# Reading a minibinder interface on a DNA polymerase III delta domain

The binder covers a mostly helical surface, where a tryptophan, a leucine and a tyrosine lie among glutamines and charged side chains, with charged loops alongside. The target is a DNA polymerase III delta N-terminal domain-containing protein from the Parcubacteria group. All structures and binding outcomes here come from computation, and none has been measured.

Target sequence: MLSVFLGTDTKKALVAVNAAAQKLKVAVVRASDASSVEDVRAALAGGGMFSEKRVVVLDRISDNRETWQIVIDALPLLAKQTDMYFMYEEKADAATKKLLQKYADTVEIFDAPKSAKPRPTVFALVDYMRVGDKKKLWVGYQQELAIGNAPEAIHGTLFWGVKQALLAARSVQDVQRSRRLLAELAELPHVSRRKGEELEYALERFILSEV

Starting binder, 71 residues: MSVRRFIRHLIEEAEERGDEERADLLEAIARVLKRAEDRGVISPGTVEVIEDAIEDMPELRELFREFVRKR

Here is the predicted structure of the unmutated complex.
């Protein structure tokens, strides 16, 4: 039996997967893109008639092309097994979605909201930058990228945030810091183009070196 | 054991005890390491942040140092 969870909201999707797996009250076998071919094949082989009942969680295997192909080839068998297989993937192309819909008992979608307005979590990055919390800023940046927020949108939010900090600055040190960060952010898209570097990596470098 | 497989294990442990901040950190590290594997390079600044962030995780630190050495 196969249940598929798709979408860019990884946190919500994995909460749902883990809750569904725990509800079955059996041993949980986990495989991911970091699992070996041997481990993935063992997970897909089912429990056999000599094994205790189990549930298998296949977590973002598609990030590993070799083991993903093994999973894809096994879909008809997974659909027929009595053990429950939970699959989570962030993305799937149309051909893959069609295969998953063919063999899965359920397919649930967990996409991040697609809104023209910035999310509250992206504004938290401004606060982290303002206080100089490089680690929280870096983590938050990676989270925004993971749910599909464009580097250009994140850059715009940080640029706006530094402008607000400059307007609110009361000390010479805060003014000088805000002006430096503003100049760095203003140059970043141009530097990225001149170096042939994607803005995603240029913005990460800014976070790590200037904040 | 690979550094990314070990990180997945640590994420599971953090989630089981409700440590959302640690789970978020480890997930961000996992994504960055996947990108570094794909590109064959990891910047010195990124290495520094990760080393600082995992200072209290000795097994992960050892695996990460090996990961960096190969890049």
């Amino acid at each position: 039996m196969l249940s598929v969870f798709l979408g860019t909201d990884t946190k919500k999707a994995l909460v749902a997967v883990n809750a569904a797996a725990q509800k079955l009250k059996v041993a949980v076998v986990r495989a991911s893109d970091a699992s070996s071919v041997e481990d993935v094949r063992a997970a897909l082989a089912g429990g056999g008639m000599f094994s205790e009942k189990r549930v298998v969680v296949l977590d973002r295997i598609s990030d590993n092309r070799e083991t993903w192909q093994i999973v894809i080839d096994a879909l008809p068998l997974l659909a027929k097994q009595t053990d429950m297989y939970f699959m989570y993937e962030e993305k799937a192309d149309a051909a893959t979605k069609k295969l998953l819909q063919k063999y899965a008992d359920t397919v649930e979608i967990f996409d991040a909201p697609k809104s023209a307005k910035p999310r509250p979590t992206v504004f938290a990055l401004v606060d982290y930058m303002r206080v100089g919390d490089k680690k929280k800023l870096w983590v938050g940046y990676q989270q925004e990228l993971a749910i599909g927020n464009a580097p250009e949108a994140i850059h715009g939010t940080l640029f706006w945030g530094v402008k607000q900090a400059l307007l609110a600055a009361r000390s010479v040190q805060d003014v000088q810091r805000s002006r430096r960060l503003l100049a760095e952010l203003a140059e970043l898209p141009h530097v990225s183009r001149r170096k042939g570097e994607e803005l995603e990596y240029a913005l990460e470098r800014f976070i790590l070196s200037e904040v | 054991m690979s550094v990314r497989r070990f990180i997945r294990h640590l994420i599971e442990e953090a989630e089981e005890r409700g440590d959302e901040e640690r789970a978020d950190l480890l997930e961000a590290i996992a994504r960055v390491l996947k990108r570094a594997e794909d590109r064959g390079v990891i910047s010195p600044g990124t290495v520094e942040v990760i080393e600082d962030a995992i200072e209290d995780m000795p097994e992960l630190r050892e695996l990460f140092r090996e990961f960096v050495r190969k890049r």

Binder helix 2 runs across target W138 and Q142 toward Y201, helix 3 meets W138 and L208, and helix 1 reaches the loop around D33. Each mutant is made from and compared with the reference, meaning the best design so far.

## Helix 4

K70R leaves the modelled interaction about the same, and the reference stays. Neither lysine nor arginine makes steady contact with the target from this position, and the charge is conserved. Elsewhere, binder R35 loses its salt bridge to target E204 at no apparent cost.

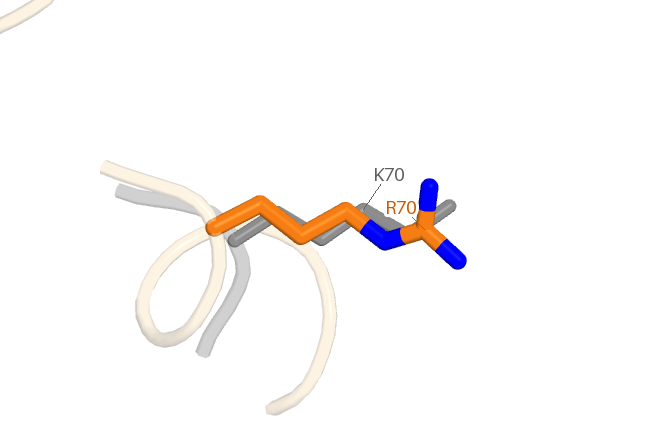
K70R has no target residue near enough to draw; close-ups show the old side chain in gray, the new one in orange and target residues in blue. In every panel, a dashed line is a polar contact in that particular model; the discussion ignores those that don't recur across predictions.

## The middle of helix 2 and its neighbours

R8E with A28M makes the modelled interaction much weaker, and both are dropped. In the reference, R8 on helix 1 forms a salt bridge with target D33 while lying near R60, and A28 on helix 2 rests against target W138 and Q142. The mutant cannot be placed reliably, so its contacts are unknown. Glutamate may repel D33, methionine may be too bulky, or both.

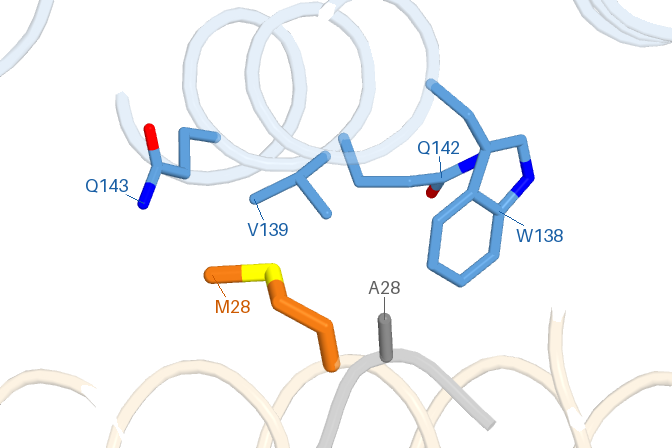
A28M is shown with target W138, V139, Q142 and Q143.

With R31M, the modelled interaction gets stronger, and this mutant becomes the reference. The helix 2 arginine hydrogen-bonds to target T10, pairs with E90 and touches A146, but also sits near the positive R60. Methionine gives up the polar contacts and lies against Q143 and A146. Relief from charge repulsion plausibly outweighs the lost bonds, and a new salt bridge from binder R39 to target E200 may help.

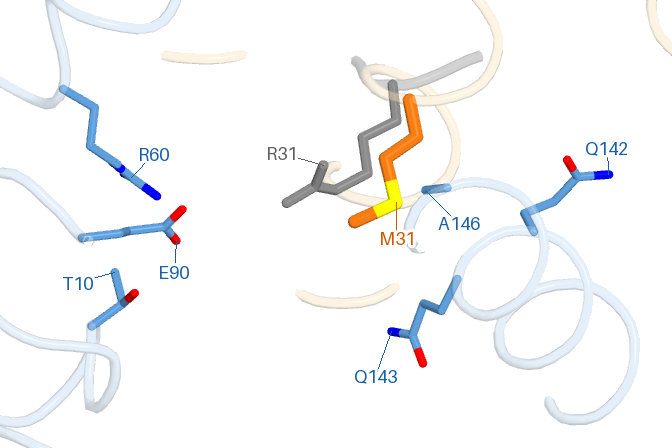
R31M is shown among target T10, R60, E90, Q142, Q143 and A146.

Combining A28L and V49I greatly weakens the modelled interaction, so neither is kept. Binder position 28 still meets target W138 and V139, and position 49 on helix 3 still meets W138 and L208, but binder I29 loses contact with W138. Extra bulk at 28 may hold helix 2 off the tryptophan. That would fit the A28M mutant too, although neither mutant isolates this position.

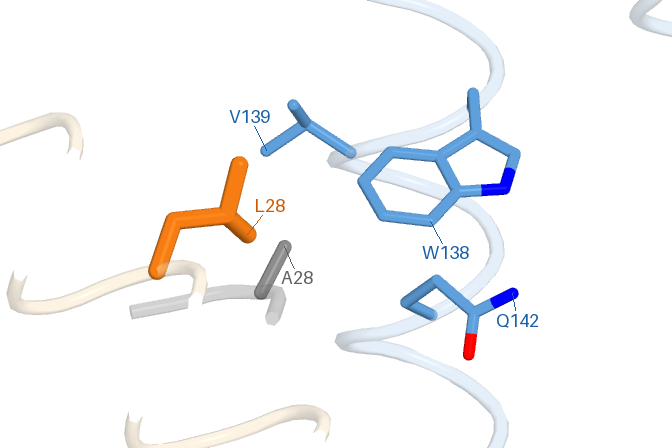
A28L is shown beside target W138, V139 and Q142.

## The ends of helix 2 and the face of helix 3

The modelled interaction gets much weaker with R39S, which is discarded. Near the end of helix 2, arginine forms a salt bridge with target E200 and a hydrogen bond with Y201. The short serine holds neither, the binder shifts, and its S43 comes away from Y201. In this reference, the long side chain seems to steady that end of the interface.

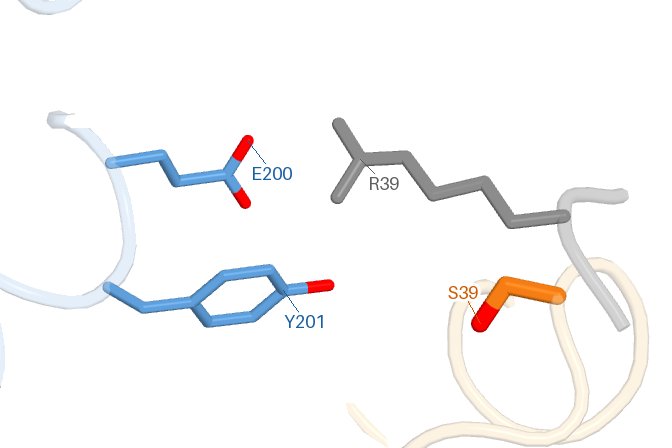
R39S is shown with target E200 and Y201.

V49F makes the modelled interaction much stronger and is carried forward. Valine on helix 3 touches target W138 and L208, and phenylalanine keeps both while extending to K134 and K135. Binder A28 also regains contact with target Q142. The ring probably fills space that valine leaves open, since even lysines offer a nonpolar surface along their hydrocarbon stems.

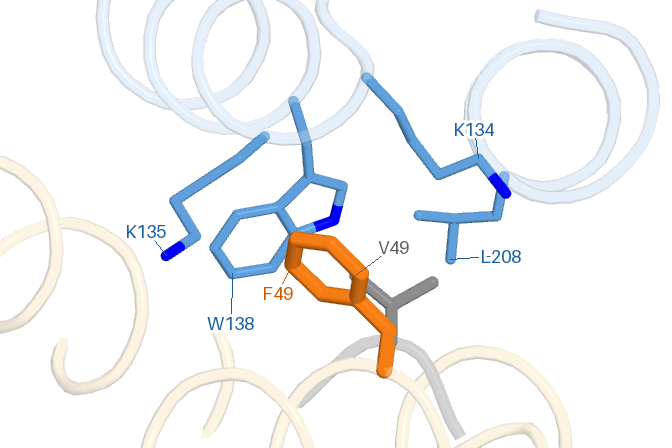
V49F is shown with target K134, K135, W138 and L208.

Together, D24E and R39G leave the modelled interaction essentially unchanged and are not adopted. Early in helix 2, aspartate only grazes target K11, V139 and Q143, and glutamate only brushes the latter two. Glycine at 39 loses the contacts with target E200 and Y201, a surprise to see tolerated after R39S. Perhaps F49 now anchors the binder well enough to spare them, though compensation by D24E cannot be excluded.

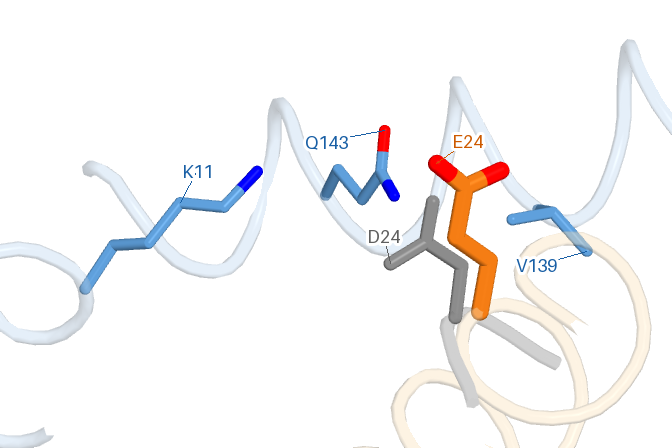
D24E is shown near target K11, V139 and Q143.

T46L plus E51L strengthens the modelled interaction, and both helix 3 mutations enter the reference. Threonine at 46 touches and hydrogen-bonds to target E204, whereas leucine settles against W138 and L208. Position 51 has no lasting target contact before or after. Added nonpolar packing at 46 is the likelier cause, but the mutations are not tested separately. The gain comes despite binder R39 losing its salt bridge to target E200.

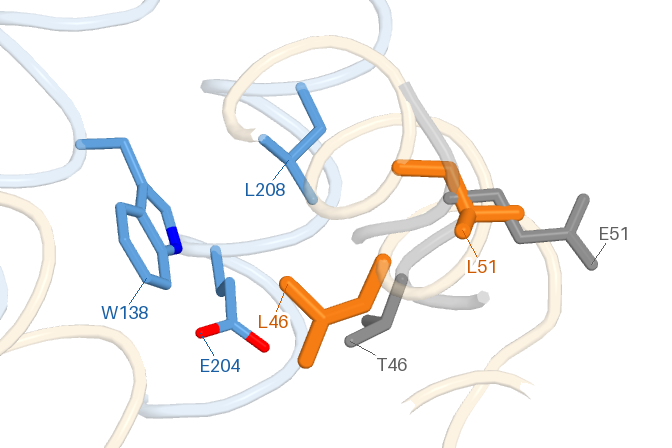
T46L and E51L are shown with target W138, E204 and L208.

## The edge of helix 1

E12D makes no appreciable difference to the modelled interaction, so glutamate stays. Although binder E12 pairs with target R30 in the starting design, it has no steady partner in the current reference. The shorter aspartate carries the same charge and finds none either.

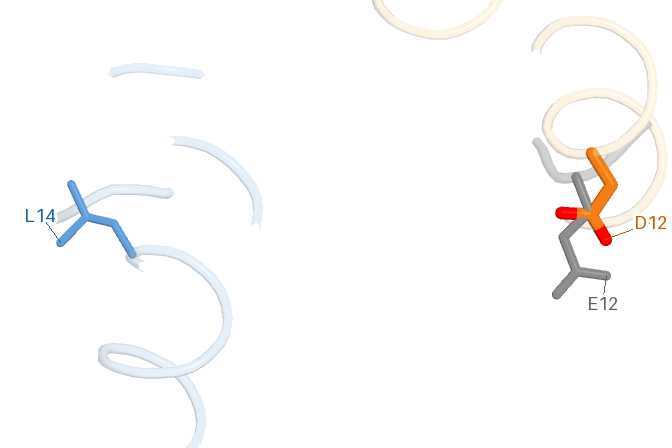
E12D is shown with target L14.

## Along the target's W138 helix

F49Q sharply weakens the modelled interaction and is rejected. Phenylalanine lies against target K134, K135, W138 and L208, of which glutamine retains only L208. Binder V32 also loses contact with target Q142. A flexible, polar amide appears to be a poor substitute for a broad nonpolar ring at this site.

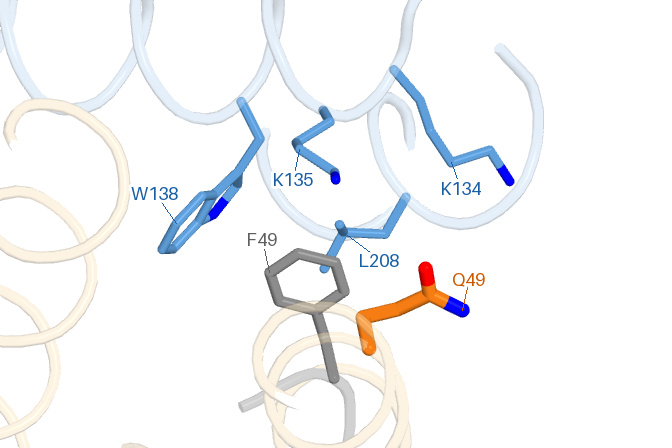
F49Q is shown beside target K134, K135, W138 and L208.

After M31Q, the modelled interaction is about as strong as before, and the reference keeps methionine. Methionine rests on target Q142 and A146, while glutamine stays against Q142 and adds hydrogen bonds to it, including to its backbone. Because both neutral residues serve, the earlier gain at binder position 31 probably owes more to removing arginine than to methionine itself.

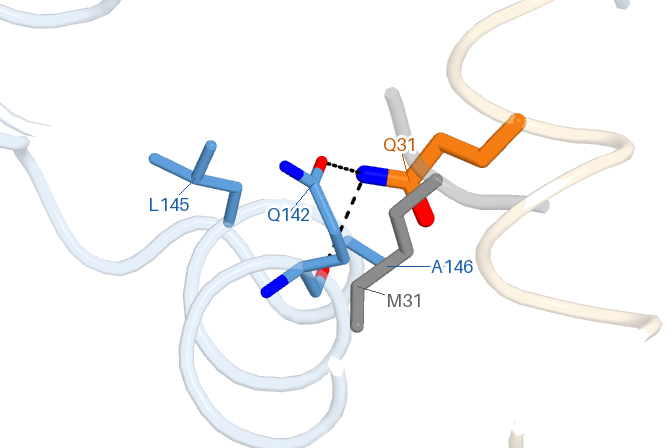
M31Q is shown with target Q142, L145 and A146.

Pairing R8E with F49Y gives a weaker modelled interaction, and neither is retained. Binder position 8 loses its salt bridge to target D33 and gains no partner, even with R60 in the area. Tyrosine at 49 keeps target K135, W138 and L208 but loses K134, and the binder shifts. The lost ion pair, the added hydroxyl or both could be responsible.

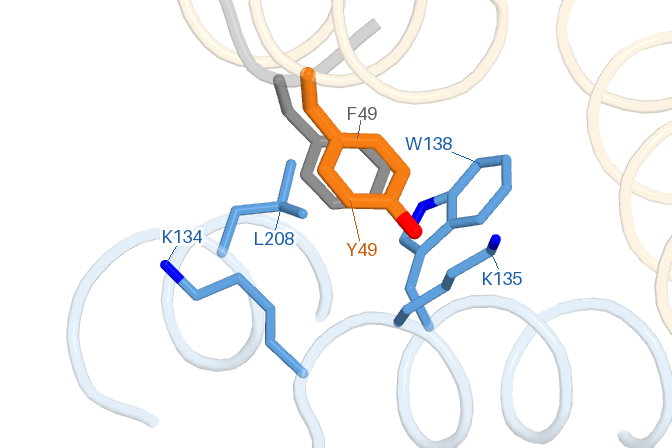
F49Y is shown among target K134, K135, W138 and L208.

## The rim of the interface

The modelled interaction holds roughly steady with R39E, which is not taken up. In this reference, arginine leans on target Y201 and hydrogen-bonds to it, and glutamate preserves a hydrogen bond there. Tolerance of a charge reversal supports the idea that binder position 39 matters less once helix 3 packs more extensively.

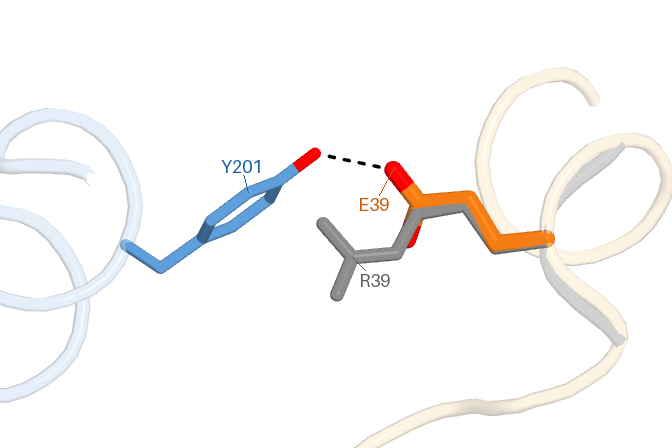
R39E is shown beside target Y201, with the old binder laid onto the new pose.

E21R weakens the modelled interaction, so the reference is unchanged. Glutamate near the start of helix 2 forms a salt bridge with target K136, and arginine puts a positive charge beside that same lysine. Trading attraction for repulsion is the likely explanation.

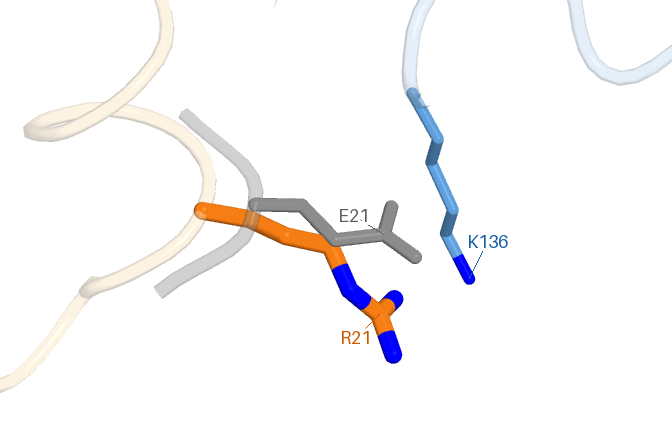
E21R is shown with target K136.

S2V with R5Y leaves the modelled interaction much as it is, and neither is kept. S2 in the binder's opening loop and R5 on helix 1 only skim target A34, and their replacements make no steady contact. Binder R39 picks up salt bridges to target E198 and E200 without evident benefit.

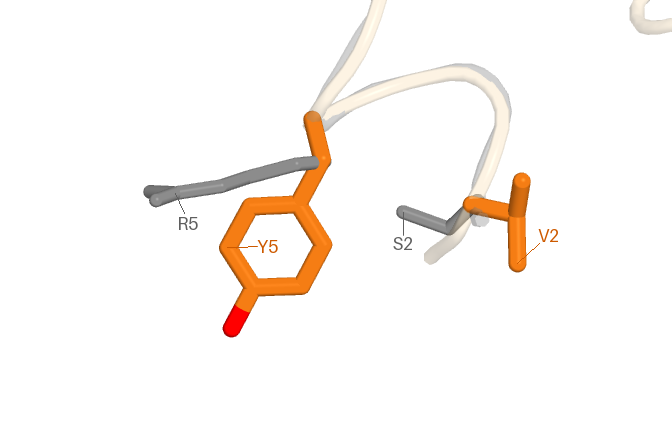
R5Y and S2V are shown with the old binder laid onto the new pose and no target residue near enough to draw.

## The whole interface

The best design overall carries R31M, T46L, V49F and E51L. Its modelled interaction is much stronger than that of the starting binder, and its interface is predicted with confidence.

Final binder: MSVRRFIRHLIEEAEERGDEERADLLEAIAMVLKRAEDRGVISPGLVEFILDAIEDMPELRELFREFVRKR

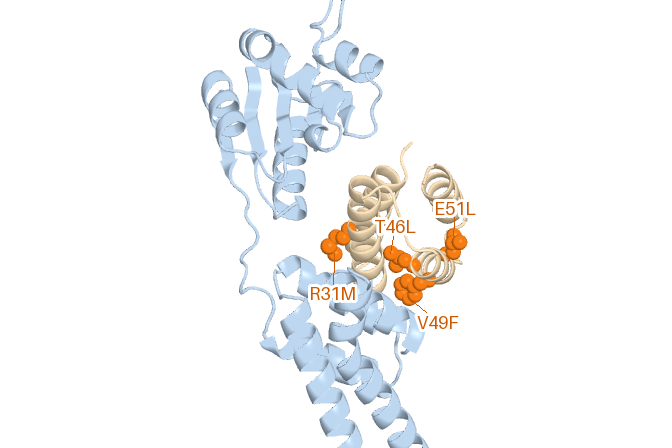
The final complex has the target in pale blue, the binder in pale orange and the side chains that differ from the start as orange spheres.

The predictions favor nonpolar packing around target W138 and L208. The clearest preference is phenylalanine at binder position 49, far ahead of valine or glutamine. Leucine at 46 covers the same patch, though its benefit is seen only together with E51L. On helix 2, L25, A28, I29 and V32 form a nonpolar face against the target's W138 helix. Keeping 28 small looks prudent, since both paired mutants that enlarge it fare much worse. At 31, near target Q142, neutral methionine or glutamine is preferred to arginine.

Around that core, the predictions favor an acidic residue at binder position 21, opposite target K136, and disfavor arginine there. Binder R4 and R8 pair with target D33, and binder R35 with target E200 and E204. None of these arginines is tested alone, but both mutants containing R8E lose ground, so that reversal is best avoided. Binder position 39, beside target Y201, appears to tolerate change only once F49 is present, while the substitutions tried at 2, 5, 12 and 70 offer no predicted gain.